Our target is an integrase from Bacilli, or possibly just one domain of it. Here is its sequence: MRIQMRLSKEARVVLEELKLEYLKKGEDKTSGVIVDEIFKHFSSNFQKVDWKSVQSAPKFNEILADYTSVNPTTLNLSNSTISTMSYIRDHFNYILDMKRTVYRSFVIRLVLKAYKLEKEGTDIYL

The site is a patch of helices and loops, and we approach it with this nanobody: DVQLQASGGGSVQAGGSLRLSCVASQNLDITTIVGWYRQVPGSQRERVALINNETIFYAGSVEGRFTISRDNAKNSIYLQMNNLKPEDSAVYYCRAVDKKSYWGQGTQVTVSS

On the target, H41, K48 and E118 sit in helices, while S44, N45, G121, T122, D123, Y125 and L126 lie in loops. Numbering runs sequentially along each chain, with no antibody scheme. Every structure and outcome I describe is computed rather than measured, and real binding may differ.

At the outset, the binder's first variable loop, CDR1, meets the target around K48. CDR2 covers H41 and its neighbours, CDR3 holds the target's tail, and framework R47 hydrogen-bonds to the backbone of target E118. Each variant is made from the best design so far, which I'll call the incumbent.

We begin with N53->D in CDR2 and K100->R in CDR3. This mutant is predicted to bind far less avidly than the incumbent. Binder N53 only grazes target K40, H41, S44 and N45, and binder K100 brushes target L126. The variant cannot be placed reliably on the target, and such faint contacts don't explain why.

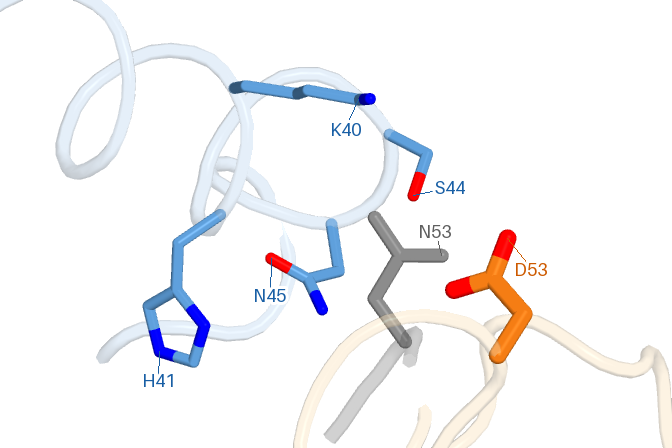
N53->D overlaid on the earlier pose near target K40, H41, S44 and N45, with the old side chain gray, the new orange and target residues blue. Only one of the repeated predictions is pictured each time, with dashes for its possible hydrogen bonds; the text follows the consensus of the predictions, so the two can differ.

Combining I33->L, T55->Q and D98->F yields a binder expected to grip much less firmly. In the incumbent, I33 rests against target N45, K48 and Y125, T55 against target H41, and D98 just reaches target K48. No dependable pose emerges. Reshaping position 33 may spoil a close fit, but all three loops change together.

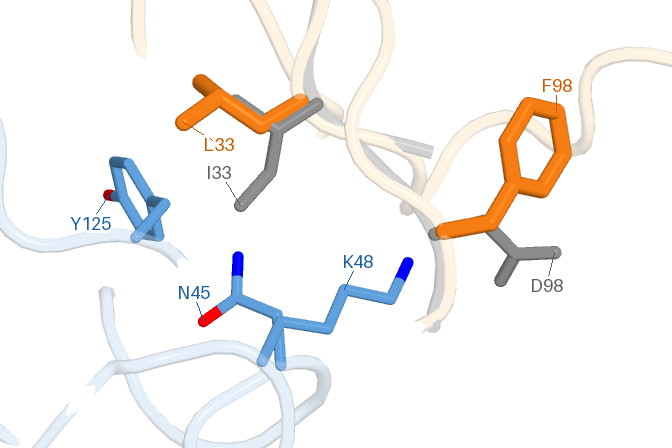
I33->L and D98->F on the earlier pose, with target N45, K48 and Y125.

The flag on K100->M, alone in CDR3, is a large predicted affinity loss. The lysine merely skims target L126, yet with methionine the placement becomes uncertain. Perhaps its positive charge suits the target's acidic end, though the contacts don't establish that.

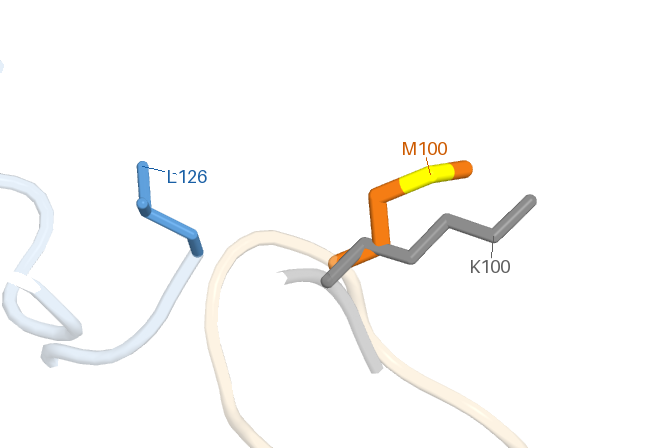
K100->M on the earlier pose, beside target L126.

So here's the deal with N52->R plus R95->K: predicted binding is far worse. Binder N52 hydrogen-bonds to target H41, N45, E118 and Y125, while binder R95 forms a salt bridge with target D123. The variant finds no convincing position. Arginine may crowd the asparagine's space, or the shorter lysine may bridge poorly.

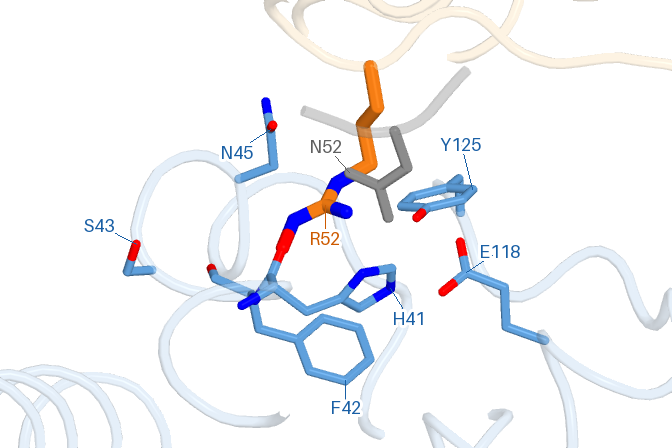
N52->R among target H41, F42, S43, N45, E118 and Y125.

The variant with T31->L, L50->E and K99->R shows sharply reduced computed binding. Binder T31 bonds through its backbone to target K48; L50 lightly touches target E118 and Y125, and K99 target L126. The new arrangement is unresolved, but a glutamate near the target's E118 could plausibly be repelled.

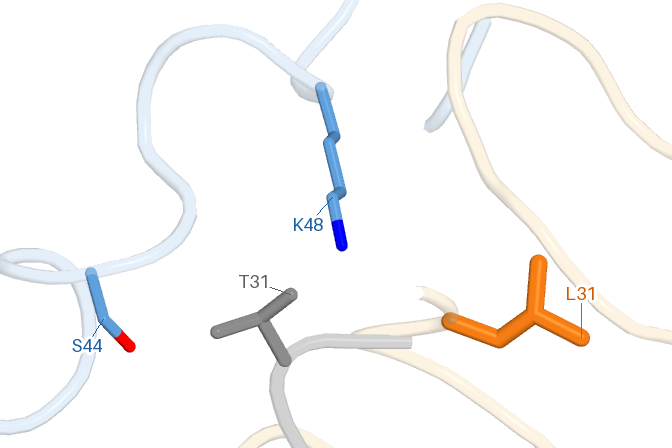
T31->L on the earlier pose, with target S44 and K48.

Carrying I33->M and N53->S, the nanobody is predicted to be a much weaker binder. A flexible methionine replaces the branched isoleucine lying against target N45, K48 and Y125, and a peripheral CDR2 side chain shrinks. With no trustworthy pose, poorer packing is only a guess.

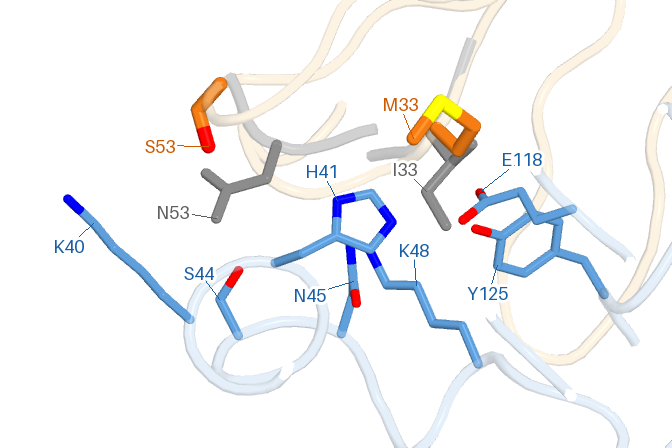
I33->M and N53->S on the earlier pose, with target H41, N45, K48 and Y125.

The I33->S, N53->S and K100->L mutant is expected to bind far less avidly than the incumbent. Again its position is unclear. Serine would remove most of the nonpolar surface that binder I33 offers target K48 and Y125, though replacing binder K100 has already looked costly by itself.

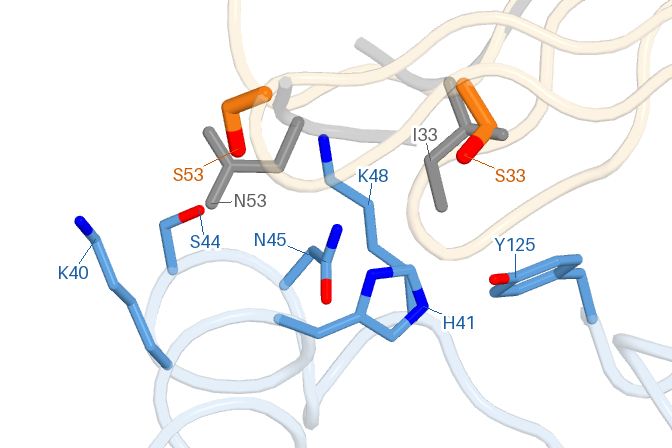
I33->S and N53->S on the earlier pose, near target H41, N45, K48 and Y125.

Pairing T55->N with S101->V yields a far looser modelled grip. Binder T55 leans on target H41, and S101, in CDR3, bonds to the backbone of target L126 through both its backbone and its side chain. Valine has no hydroxyl, which may help explain why the variant lacks a settled pose.

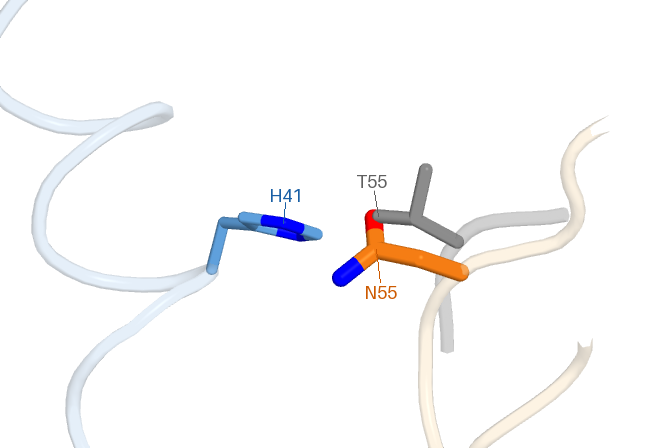
T55->N on the earlier pose, beside target H41.

The flag on F57->Y, in CDR2, is a predicted affinity gain. Phenylalanine lies against target H41, E118 and K119. Tyrosine keeps the H41 and E118 contacts and adds a hydrogen bond to E118. Since the only chemical difference is a hydroxyl, that bond is the likely benefit. This variant becomes the incumbent.

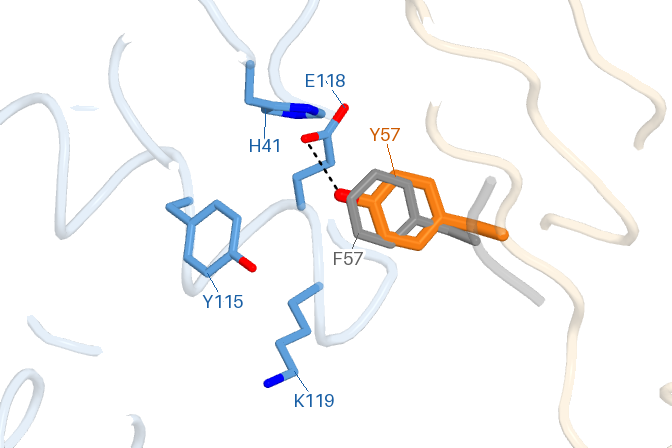
F57->Y with target H41, Y115, E118 and K119.

Here's the story with Y57->V plus D98->Y: it is predicted to bind worse. Valine makes no lasting contact, giving up the tyrosine's hold on target H41 and E118. Binder Y98 gains a backbone hydrogen bond to target K48, but its neighbour V97 comes away from target Y125. The losses apparently outweigh the gain, and we keep Y57.

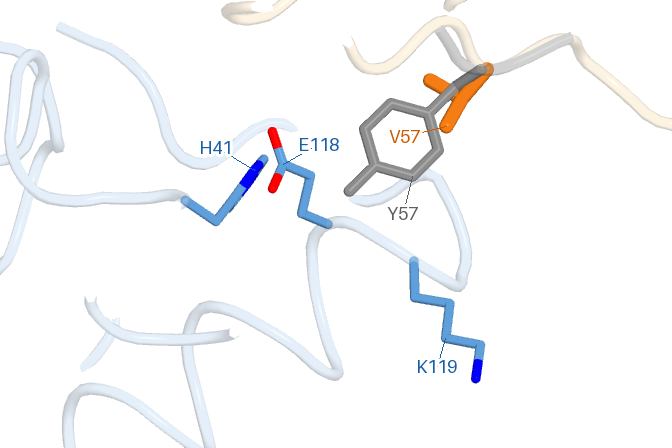
Y57->V with target H41, E118 and K119.

The variant with T32->I in CDR1 and N53->I in CDR2 shows greatly reduced binding in the prediction. Both original residues are marginal, the threonine near target K48 and the asparagine near target S44 and its neighbours. The new complex is too uncertain to read, and the old contacts offer little explanation.

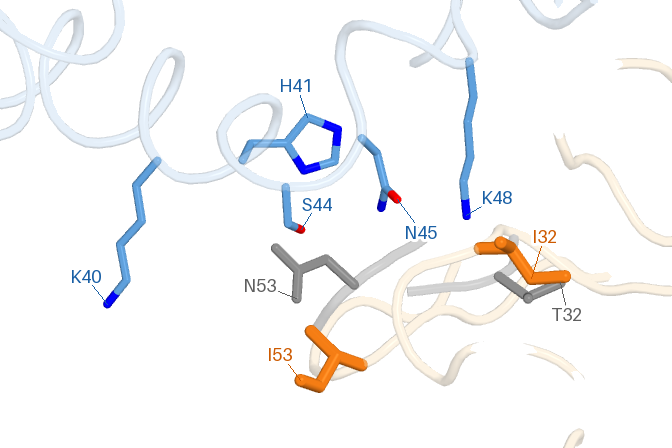
N53->I and T32->I on the earlier pose, with target K40, H41, S44, N45 and K48.

With D29->P and N52->D, the nanobody is expected to be much weaker than the incumbent. Binder D29 hardly reaches target K48, whereas N52 has several hydrogen-bond partners, including target E118. No clear pose survives. Aspartate would put a like charge beside that glutamate, and proline might distort CDR1.

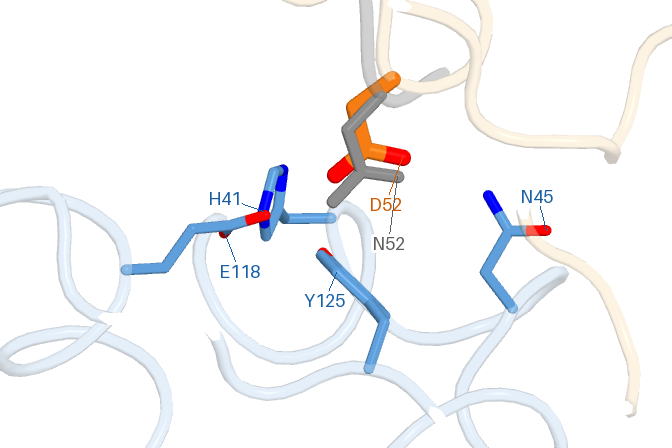
N52->D on the earlier pose, among target H41, N45, E118 and Y125.

The N52->I and Y57->L mutant is predicted to bind more avidly than the incumbent. Isoleucine trades the asparagine's hydrogen bonds for packing against target N45 and Y125. Leucine still touches target E118, but loses the bond to it and the contact with H41. Elsewhere, binder L50 settles against target Y125, binder R95 gains bonds to the backbone of target Y125 and L126, and binder T55 loses one to target H41.

Notice that hydrogen bonds can be given up in a favorable trade. Here the return seems to be a closer hold on the target's tail, though neither edit can claim it alone. Both go forward.

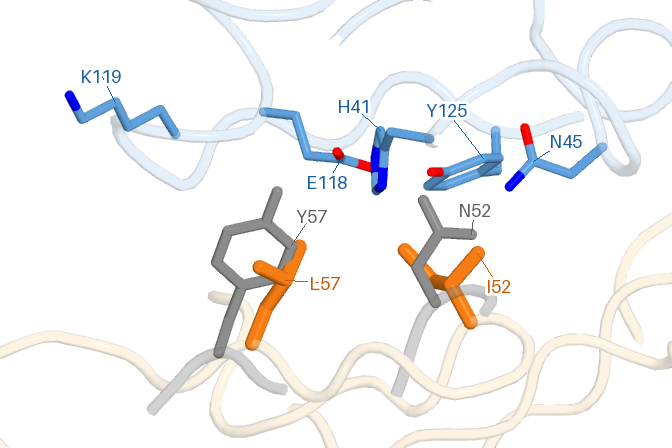
N52->I and Y57->L with target H41, N45, E118, K119 and Y125.

Making I52->N together with D98->S yields a binder modelled to grip less firmly. The restored asparagine touches target H41 and hydrogen-bonds to N45 and Y125, while binder position 98 remains at the fringe of target K48. That suggests isoleucine suits this setting better, although the lost charge at 98 could also matter. The incumbent stays.

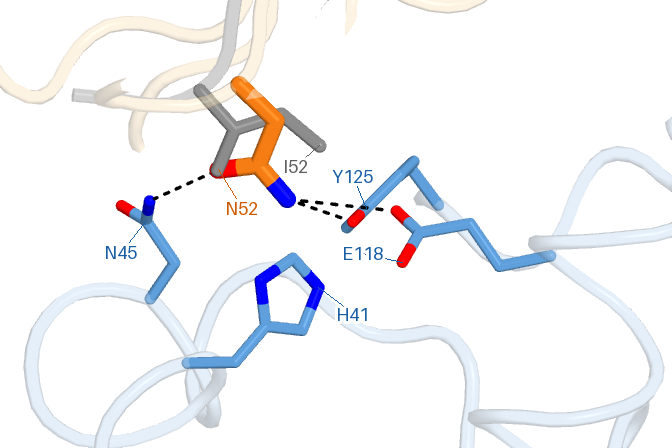
I52->N with target H41, N45, E118 and Y125.

The flag on T31->Q plus I33->V, both in CDR1, is a steep drop in predicted affinity. The incumbent's T31 backbone bonds to target K48, and its I33 lies against target K48 and Y125. Valine is just one carbon smaller, yet the variant has no reliable placement. The fit may be that exacting, or glutamine may disturb the loop.

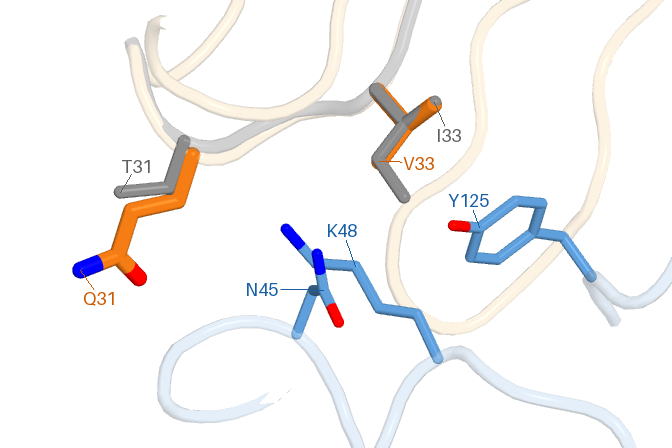
I33->V and T31->Q on the earlier pose, with target N45, K48 and Y125.

Here's the deal with K100->T and S101->E: computed binding is far worse. Binder K100 brushes target L126, and S101 bonds to that residue's backbone. The variant's pose is doubtful, but these edits make CDR3 more negative near target D123 and the chain's end, so repulsion is a reasonable suspicion.

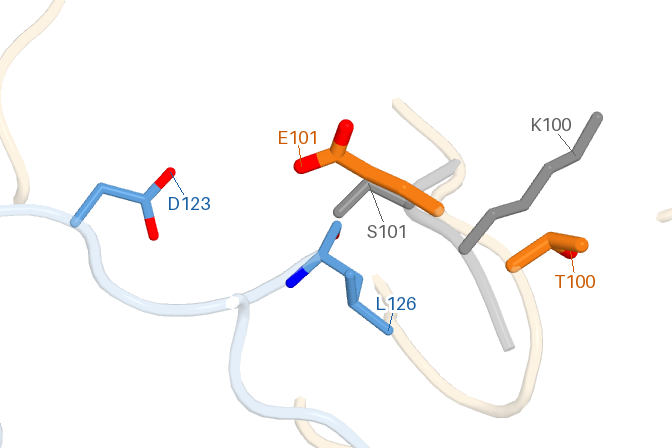
S101->E and K100->T on the earlier pose, with target D123 and L126.

The I33->Y variant shows greatly reduced predicted binding. This time position 33 changes alone, and that is enough to leave the complex poorly defined. Where isoleucine fits against target K48 and Y125, a bulky aromatic ring probably has too little room.

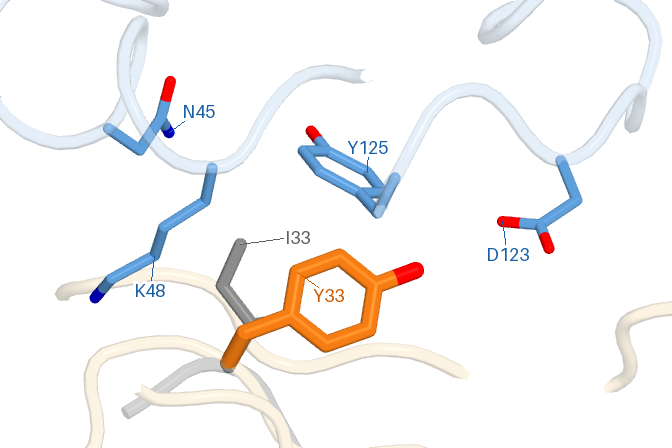
I33->Y on the earlier pose, with target N45, K48, D123 and Y125.

Carrying T31->D, L50->I and V97->I, the nanobody is predicted to be a stronger binder than the incumbent. Binder D31 keeps the backbone bond to target K48, and I50 stays against target Y125. Binder I97 now reaches target K48 as well as Y125, while I52 loses its contact with target N45. Extra packing and a negative charge near the lysine could both help, but we can't separate them. All three edits are kept.

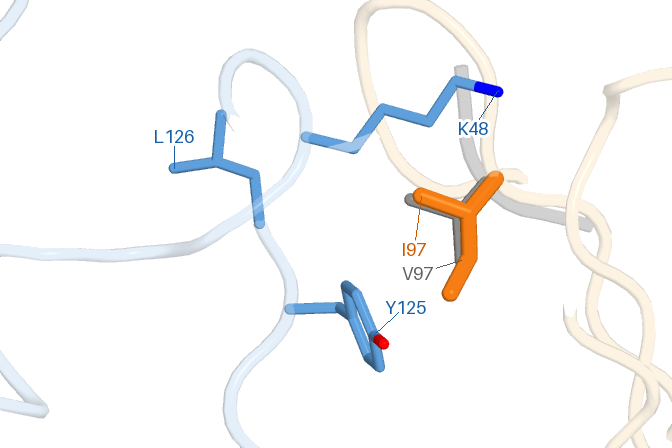
V97->I with target K48, Y125 and L126.

That variant is the best overall, and here is its sequence: DVQLQASGGGSVQAGGSLRLSCVASQNLDIDTIVGWYRQVPGSQRERVAIIINETILYAGSVEGRFTISRDNAKNSIYLQMNNLKPEDSAVYYCRAIDKKSYWGQGTQVTVSS

It differs from the start by T31->D, L50->I, N52->I, F57->L and V97->I. Its predicted binding is far better, with moderate confidence in the modelled interface.

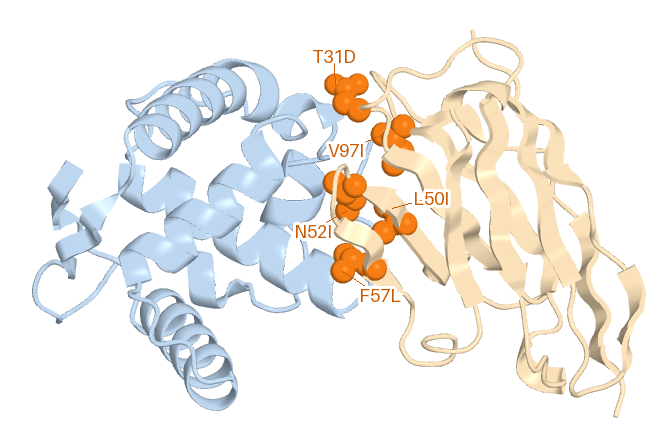
The whole final complex, target pale blue and binder pale orange, with side chains that differ from the start as orange spheres.

So what does this target want? The predictions favor branched, nonpolar side chains around target Y125, supplied by binder isoleucines at 33, 50, 52 and 97, with 33 and 97 also meeting target K48. At binder 57 they favor a side chain long enough to reach target E118: tyrosine, or leucine alongside I52.

Around that core, the favored design keeps polar anchors. Binder R95 pairs with target D123, and joins S101 in bonding to the backbone of target L126. Binder R47 holds the backbone of target E118, binder N53 bonds to target S44, and the backbone of binder D31 engages target K48, while binder T55 rests on target H41.

The predictions argue against an aromatic ring at binder 33, and every other replacement tried there also belongs to a losing variant. More tentatively, because those edits come in groups, they disfavor charge at binder 52 and glutamate at 50 or 101. They also favor leaving binder N53 and K100 alone, a reminder to avoid assuming that a residue with only a light touch on the target is free to change.